Designing a minibinder for an Aspergillus beta-barrel protein

The surface our binder covers is made of short strands and the loops around them, with the edges of two helices nearby. It offers nonpolar side chains, several serines and glycines, exposed backbone and a few charges. It belongs to an Aspergillus protein annotated as containing a beta-barrel domain like that of the retrovirus-related Pol polyprotein from transposon TNT 1-94. All the structures and binding effects here come from prediction, and none from a laboratory test.

The target sequence: MAEVHGRRDPKVHKKTGSHSHSQASTPTPSHHRRHKANARAGSHKYNRCWDWIVVSGNCHYAKNRSTFTSYRRAPGKIGRSRVLGIGTVELQVQRGPRDHRSNKLVLEDVWHMPDARCNGLSVSKYTETNQPLSVKSEGAHVEAKSDRDGEAVWFGDAYCGCPRVVLIGDPKGDSYLRDGQMYMLSVVALPEELDKLRSRVRQW

The starting binder, a helical protein of 75 residues: MNLEFFLFQIKRFLSPEDYPLFRKLEKAVENGNIEDFIKAIEELIEYLEKRESEDSEQVIRYLKYLLKELKEERR

Here is the predicted structure of the unmutated complex.
Amino acid sequence: MAEVHGRRDPKVHKKTGSHSHSQASTPTPSHHRRHKANARAGSHKYNRCWDWIVVSGNCHYAKNRSTFTSYRRAPGKIGRSRVLGIGTVELQVQRGPRDHRSNKLVLEDVWHMPDARCNGLSVSKYTETNQPLSVKSEGAHVEAKSDRDGEAVWFGDAYCGCPRVVLIGDPKGDSYLRDGQMYMLSVVALPEELDKLRSRVRQW
Amino acid sequence: MNLEFFLFQIKRFLSPEDYPLFRKLEKAVENGNIEDFIKAIEELIEYLEKRESEDSEQVIRYLKYLLKELKEERR
């Protein structure tokens, strides 16, 4: 039990063999460790959130204005949540956990919700606007396949207990999800809220 | 509809005292009984509305959306 740490000879601190213990947490080898740790540990300079969480509800949403490839102002609210605009977002995703081919997702009618903790990819909205899906889910692990041709479309892997879409290139950015916390990430807009928001888009 | 995904989403917002009602939802999915699932969601909504918690408002909003989708699929 008397394992003594830090009492190394003052001058003798070699990095060898010392993997045991601290910064030996290597930067590279483990996909799971790198996927979770690197996004948070090295990201204090980033300002865009790259966390796309697979959600239910009827809305896609994105936190950052810079995420959109086209954008129109639409100030308003969904429930108590602030909305600033609506637009299109394009994502390059990995198709499946064992299918490393890329896929380009074009998400239409994405609401800009700057107070969100992440971005949301709605299964229902995607199915309505892009293609019918079969979604297989085991907790925070989800896989989407096209009903049209059976091809893998995208998948989510566990991140802070949430199914995060795996993006090509593993982009680094700010993350506002914390392990062990509970979040309501699914956004539901009522028909009257959507009508009101959309009428404001036409004004602008 | 992927009911297992919806159950996963709902459970993340419930506290332990809500779990008896949530277990009715789980059992309905295990039994493949959509009518029991709908009834269990309706019971959970009614229970949460009586709590008058701000956190419950988001969950209630989501559950009502789920009900609407399930009833449309039954047609």

The binder meets the target mainly through its first and fourth helices. Every mutation is in the binder, and each variant is built on and compared with the working design, the best so far.

1. Binder Tyr65, on the fourth helix, lies against target Gly57, Asn58 and Val188 and hydrogen-bonds to the Gly57 backbone. With valine in its place, is the binder predicted to hold on as well? No, far less well. No reliable pose emerges, probably because valine is too short to cover these loops as a ring does.

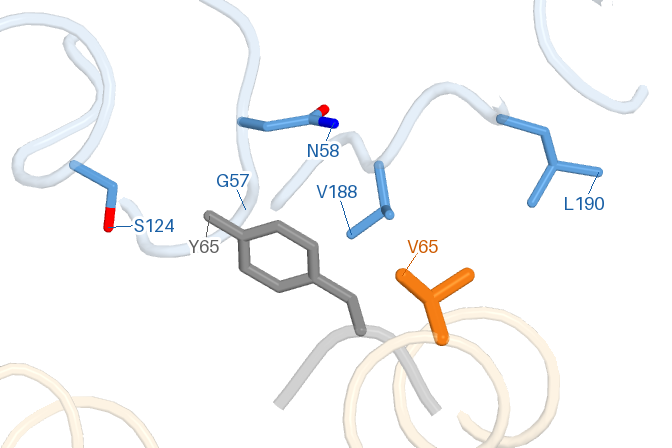
Valine in place of Tyr65 near target Gly57, Asn58 and Val188, with the old side chain gray, the new one orange and target residues blue. In every panel, a dashed line is a polar contact in that particular model; some don't hold up in repeat predictions, and the text doesn't count them.

2. Take tyrosine in place of Asn2, histidine in place of Phe5 and lysine in place of Arg12. Asn2 and Arg12 hydrogen-bond to the target backbone at Val135 and Gly161, while Phe5 rests on target Val54, Val55, Ser56, Ser137 and Val142. Should we expect binding to change? Yes, for the worse. The placement becomes uncertain. Polar histidine may suit the valines poorly, but any of the three could be responsible.

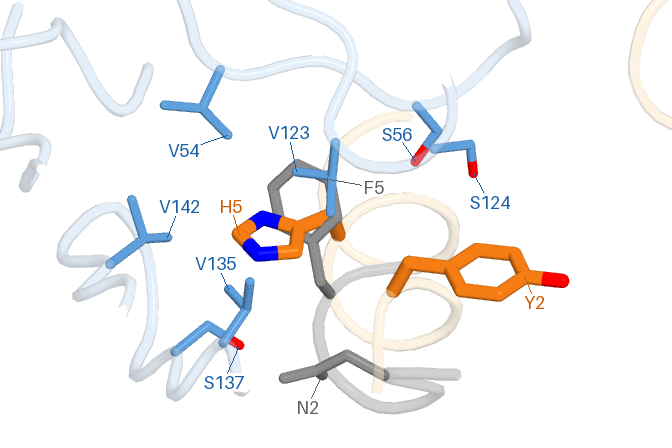
Histidine in place of Phe5 and tyrosine in place of Asn2, near target Val54, Val135 and Val142.

3. Binder Glu4 grazes target Ser137, and Tyr62 touches target Ser56, Met184 and Ser186, hydrogen-bonding to Ser56. Do serine in place of Glu4 and leucine in place of Tyr62 help or hurt? They are predicted to help, and both are carried forward. Ser4 still only grazes the target. Leu62 gives up the hydrogen bond but keeps the packing and adds target Val188, while binder Phe5 trades target Ser56 for Pro163. Leucine may fit more comfortably, though its effect is not isolated.

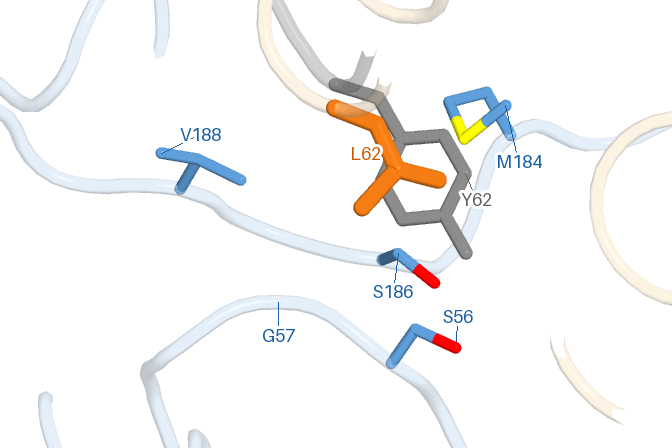
Leucine in place of Tyr62, near target Ser56, Met184, Ser186 and Val188.

4. Binder Phe8 lies on target Gly139 and Ala140, and Tyr65 on Gly57, Asn58 and Val188. Are methionine in place of Phe8 and serine in place of Tyr65 bad news? Yes, predicted binding suffers. Neither new residue keeps a steady contact, and neighbouring contacts rearrange. Removing a ring from each helix probably leaves too little surface against the target.

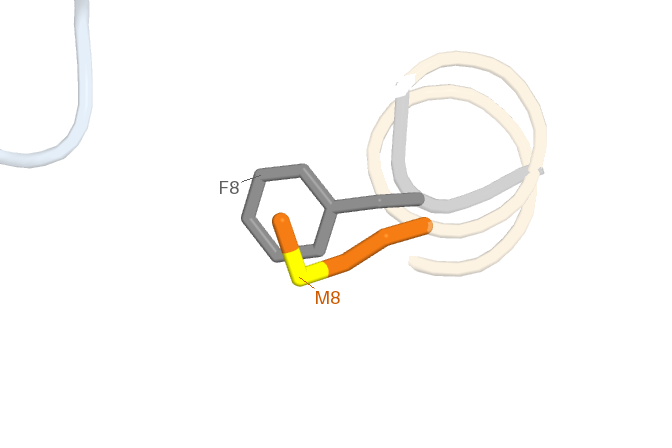
Methionine in place of Phe8, with the earlier binder laid onto the new pose and no target residue near enough to draw.

5. Binder Phe6 only brushes target Ser56. Arg61 hydrogen-bonds to the backbone of target Val188, rests on Leu190 and forms a salt bridge with Glu193. Do leucine in place of Phe6 and histidine in place of Arg61 favour binding or disfavour it? The prediction strongly disfavours them and yields no dependable pose. Histidine, shorter and mostly uncharged, is the likelier cause, although the pair cannot be separated.

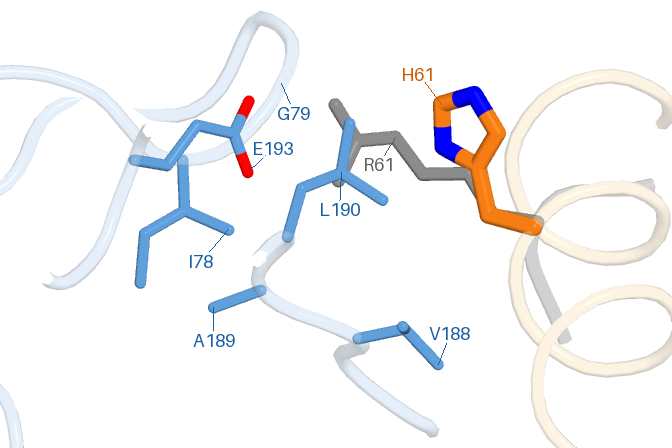
Histidine in place of Arg61, laid onto the earlier pose near target Val188, Leu190 and Glu193.

6. Consider methionine in place of Phe8, serine in place of Phe13 and glycine in place of Arg61. The old residues meet the target at Gly139 and Ala140, at Tyr183 and Met184, and around Glu193, respectively. Does the modelled binder hold on as before? No, much less well. It has no trustworthy placement, plausibly because two rings and a salt bridge go at once. Glycine may also loosen the helix.

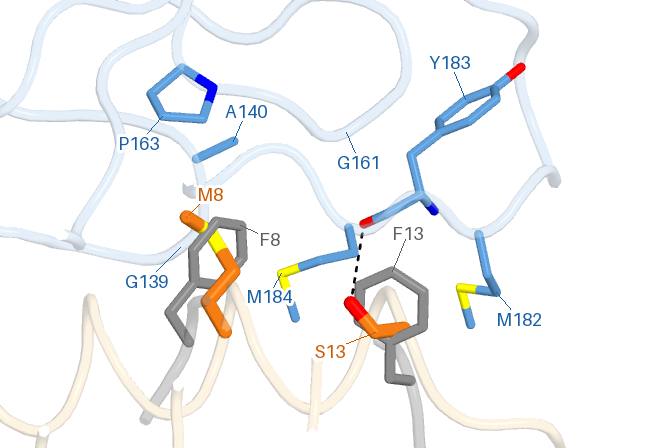
Serine in place of Phe13 and methionine in place of Phe8, near target Gly139, Ala140, Tyr183 and Met184.

7. Binder Gln9 hydrogen-bonds to target Ser186 and the Val54 backbone, while Asp36, on the third helix, has no steady target contact. Should we expect glutamate in place of Gln9 and alanine in place of Asp36 to change binding? Yes, for the better, and both join the working design. Glu9 bonds to target Ser186 and to both the backbone and side chain of Ser56. A carboxylate is a good acceptor for such groups, though Ala36, still off the interface, could contribute by steadying its helix.

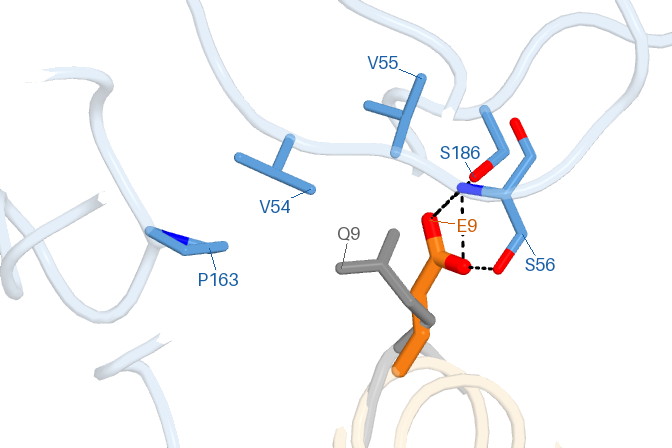
Glutamate in place of Gln9, near target Val54, Ser56 and Ser186.

8. Besides Glu9 and its serine partners, the binder has Phe13 on target Met182, Tyr183 and Met184, and Glu57 in a salt bridge with target Arg80. Does it help or hurt to put glutamine in place of Glu9 and tyrosine in place of both Phe13 and Glu57? Neither, in the prediction, so the working design stays. Gln9 loses the Ser56 bonds, Tyr13 adds bonds to the Tyr183 and Met184 backbone, and Tyr57 lies against Arg80. Gains and losses may cancel.

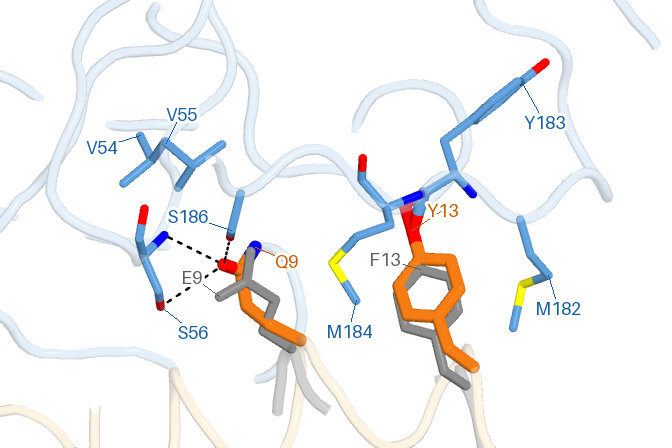
Glutamine in place of Glu9 and tyrosine in place of Phe13, near target Ser56, Tyr183, Met184 and Ser186.

9. Binder Asn2 bonds to the backbone of target Val135, and Glu9 to target Ser56 and Ser186. Is glutamine in place of each bad news? Yes, computed binding falls. Gln2 touches target Val123 and Val135 without the hydrogen bond, and Gln9 keeps only its bond to Ser186. The lost bonds are a likely cause, but we cannot apportion the effect.

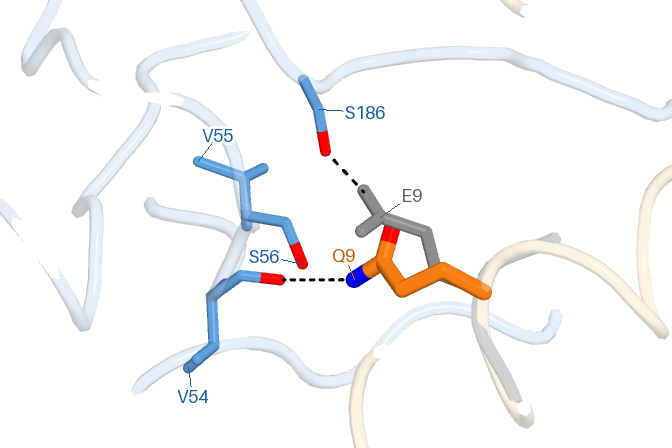
Glutamine in place of Glu9, near target Val54, Ser56 and Ser186.

10. Binder Glu57 pairs with target Arg80, and Leu62 sits on target Ser56, Met184, Ser186 and Val188. Do lysine in place of Glu57 and arginine in place of Leu62 favour binding? They are predicted to disfavour it heavily. Lys57 loses touch with the target, while Arg62 bonds to Ser56 and retains the other contacts. Lysine may be repelled by Arg80, and burying a charge beside Met184 is probably costly.

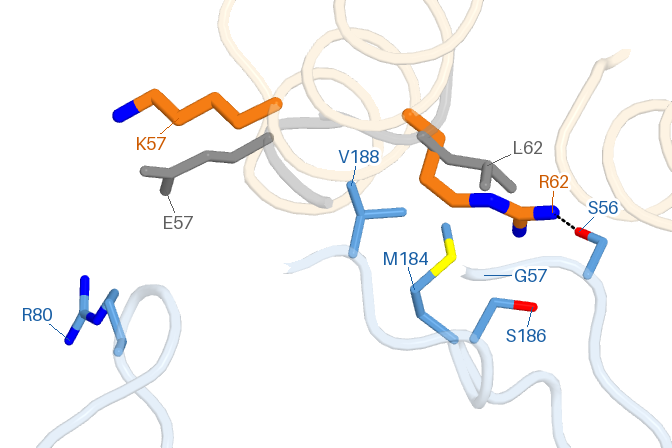
Arginine in place of Leu62 and lysine in place of Glu57, near target Ser56, Arg80 and Met184.

11. With only methionine in place of Phe8, the ring covering target Gly139 and Ala140, is the binder predicted to hold on as well? No, less well. Met8 reaches Gly139 alone. This time the effect belongs to one mutation, and it suggests that a flat ring covers these small residues better than a flexible chain.

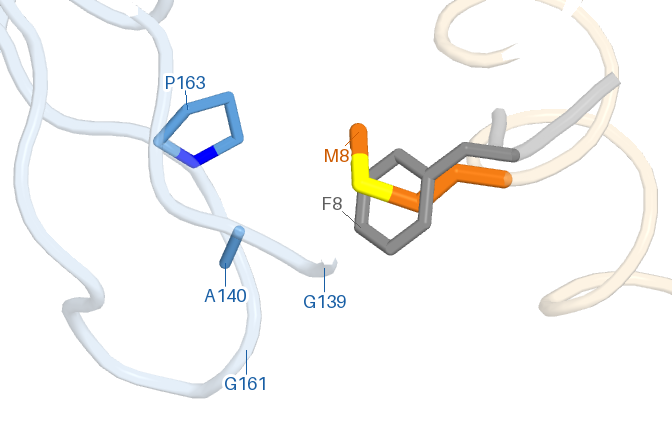
Methionine in place of Phe8, near target Gly139 and Ala140.

12. Try leucine in place of Phe5, glutamine in place of Glu9 and lysine in place of Glu30. Phe5 covers target Val54, Val55, Ser137, Val142 and Pro163, Glu9 bonds to target Ser56 and Ser186, and Glu30 has no steady partner. Should we expect binding to stay intact? Yes, about the same, and the working design stands. Leu5 touches its patch lightly and Lys30 stays clear. Here Gln9 keeps the serine bonds and adds the Val54 backbone, so those bonds apparently need no charge.

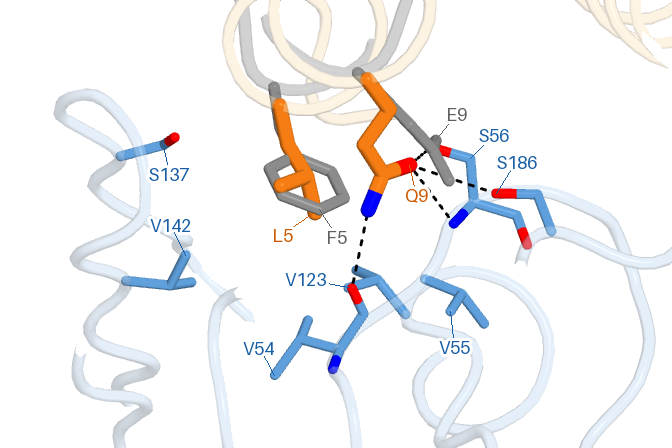
Leucine in place of Phe5 and glutamine in place of Glu9, near target Val54, Ser56, Val142 and Ser186.

13. Does tryptophan in place of Tyr65, which rests on target Gly57, Asn58 and Val188, help or hurt? The prediction says it helps, and we keep it. Trp65 preserves those contacts and extends to target Ser124. A broader ring seems to cover more of this surface, consistent with the poorer valine and serine variants.

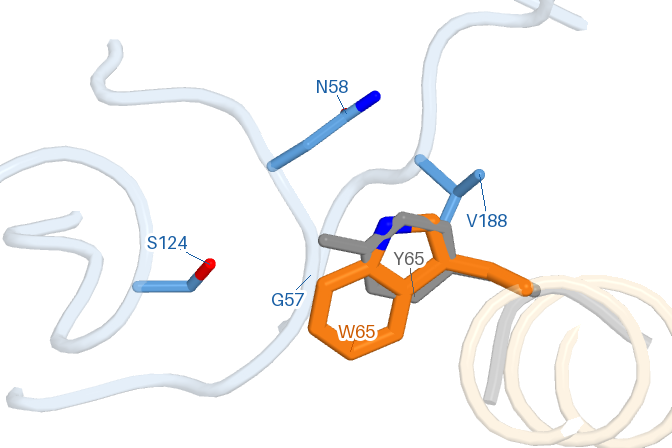
Tryptophan in place of Tyr65, near target Gly57, Asn58, Ser124 and Val188.

14. Binder Glu57 still pairs with target Arg80, and Leu62 now touches target Ser56, Met184 and Ser186. Is alanine in place of both bad news? Yes, predicted binding drops sharply. Ala57 makes no lasting contact, and Ala62 scarcely reaches target Met184 and Val188. The missing salt bridge and a gap in the packing could both contribute.

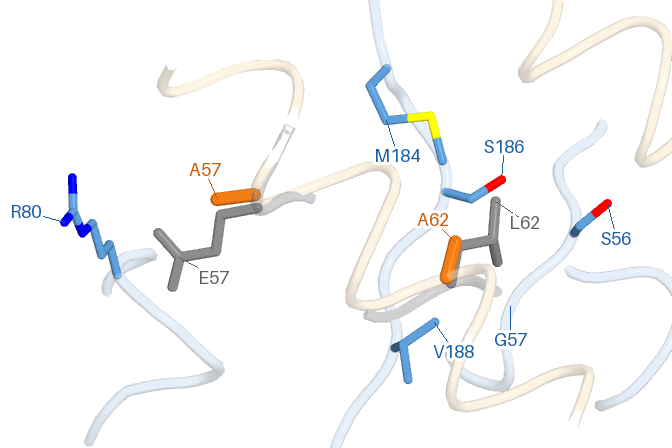
Alanine in place of Leu62 and Glu57, near target Arg80, Met184 and Val188.

15. Binder Phe5 covers the target patch around Val54 and Val142, and Phe8 covers Gly139 and Ala140. Do glutamine in place of Phe5 and histidine in place of Phe8 favour binding? They disfavour it in the prediction. Gln5 retains only target Pro163, and His8 merely brushes target Met182. Binder Asn2 and Glu9 also lose their bonds to the target backbone, suggesting that the nonpolar rings help seat the whole first helix.

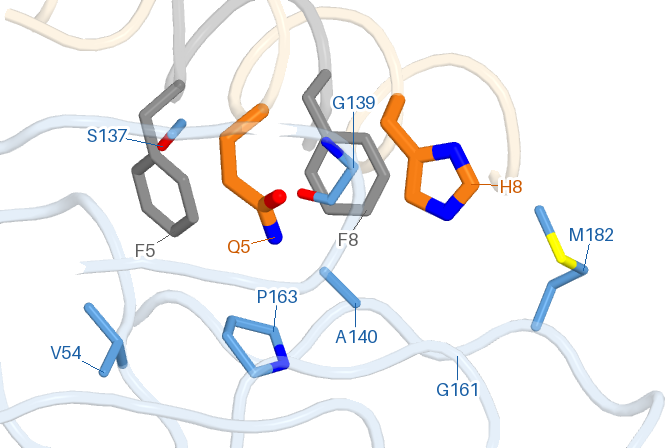
Glutamine in place of Phe5 and histidine in place of Phe8, near target Val54, Gly139, Ala140 and Pro163.

16. Binder Phe8 lies on target Gly139 and Ala140, and Phe13 on Met182, Tyr183 and Met184. With methionine in place of Phe8 and leucine in place of Phe13, is the modelled hold as good? No, it weakens. Met8 keeps only Gly139, Leu13 keeps only Met184, and binder Phe5 shifts. Since the methionine was unfavourable alone, leucine's share is unclear.

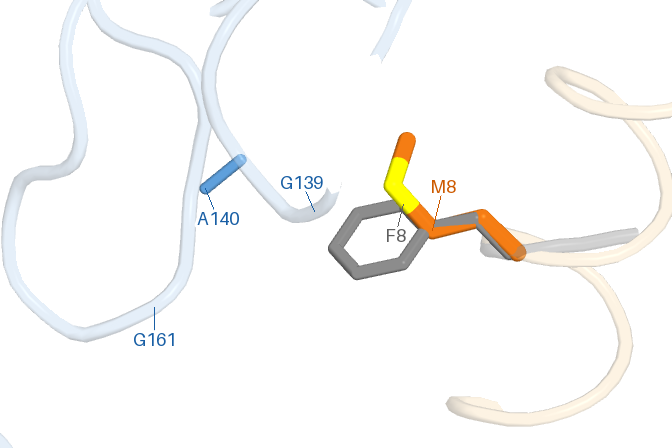
Methionine in place of Phe8, near target Gly139, Ala140 and Gly161.

17. Take valine in place of Phe6, proline in place of Arg12 and asparagine in place of Asp55. Phe6 skims target Ser56, Arg12 bonds to the backbone of target Gly161, and Asp55 has no steady contact. Should we expect binding to change? Yes, for the better, and all three are kept. Pro12 loses the bond and settles against target Met182, while the other two make no new contacts. Proline often disrupts helices but may be tolerated near this one's end. The contacts do not clearly explain the gain.

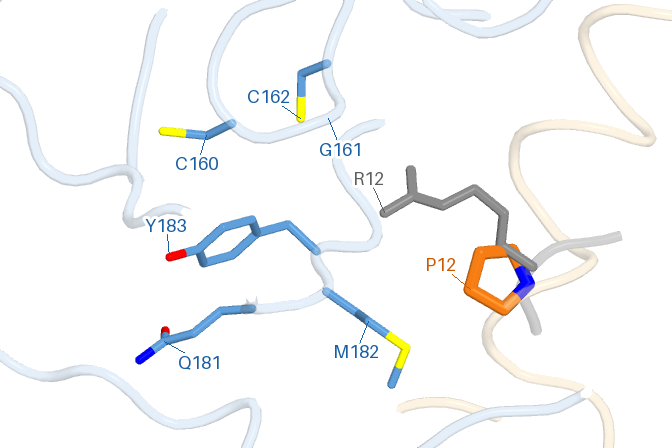
Proline in place of Arg12, near target Gly161, Gln181 and Met182.

18. Does isoleucine in place of Leu62, which nestles against target Ser56, Met184 and Ser186, help or hurt? It is predicted to hurt, so leucine stays. Ile62 touches only Met184. The two are the same size, but isoleucine branches closer to the backbone, so shape probably decides the fit.

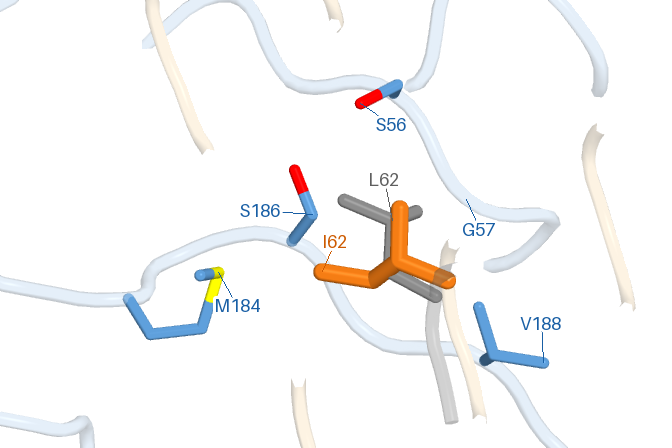
Isoleucine in place of Leu62, near target Ser56, Met184 and Ser186.

The best design overall is variant 17, which carries Ser4, Val6, Glu9, Pro12, Ala36, Asn55, Leu62 and Trp65. It is predicted to bind far better than the starting binder, with a confidently modelled interface.

Its sequence: MNLSFVLFEIKPFLSPEDYPLFRKLEKAVENGNIEAFIKAIEELIEYLEKRESENSEQVIRLLKWLLKELKEERR

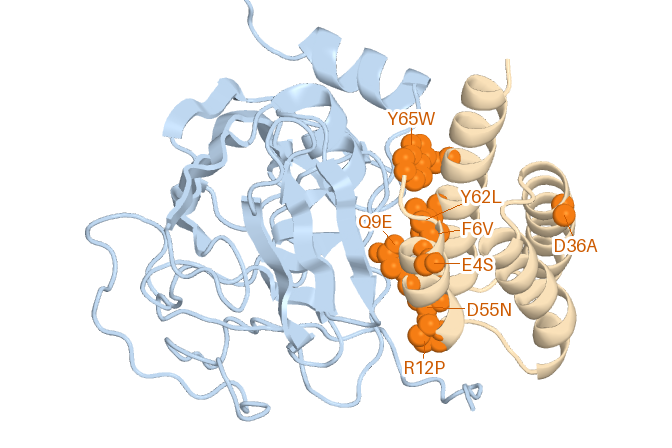
The final complex, with the target pale blue, the binder pale orange and side chains that differ from the start as orange spheres.

What, then, does this target want? On the binder's first helix, the predictions favour phenylalanine at 8 over target Gly139 and Ala140, a large nonpolar residue at 5 over Val54 and Val142, and an aromatic ring at 13 along Met182 to Met184. Position 9 should hydrogen-bond to target Ser56 and Ser186, as glutamate does and glutamine sometimes can. Binder Asn2 supplies a bond to the target backbone, while the one from position 12 appears dispensable.

On the fourth helix, they favour leucine at 62 and a broad ring at 65, with tryptophan the best of those tried. Binder Arg61 facing target Glu193 and Glu57 facing target Arg80 are worth keeping, though neither was changed alone and a variant with tyrosine at 57 held level. The clearest things to avoid are valine at 65, methionine at 8 and isoleucine at 62. With less certainty, since they came with other mutations, the predictions also discourage polar residues at 5, a positive charge or alanine at 57 and 62, and the loss of arginine at 61.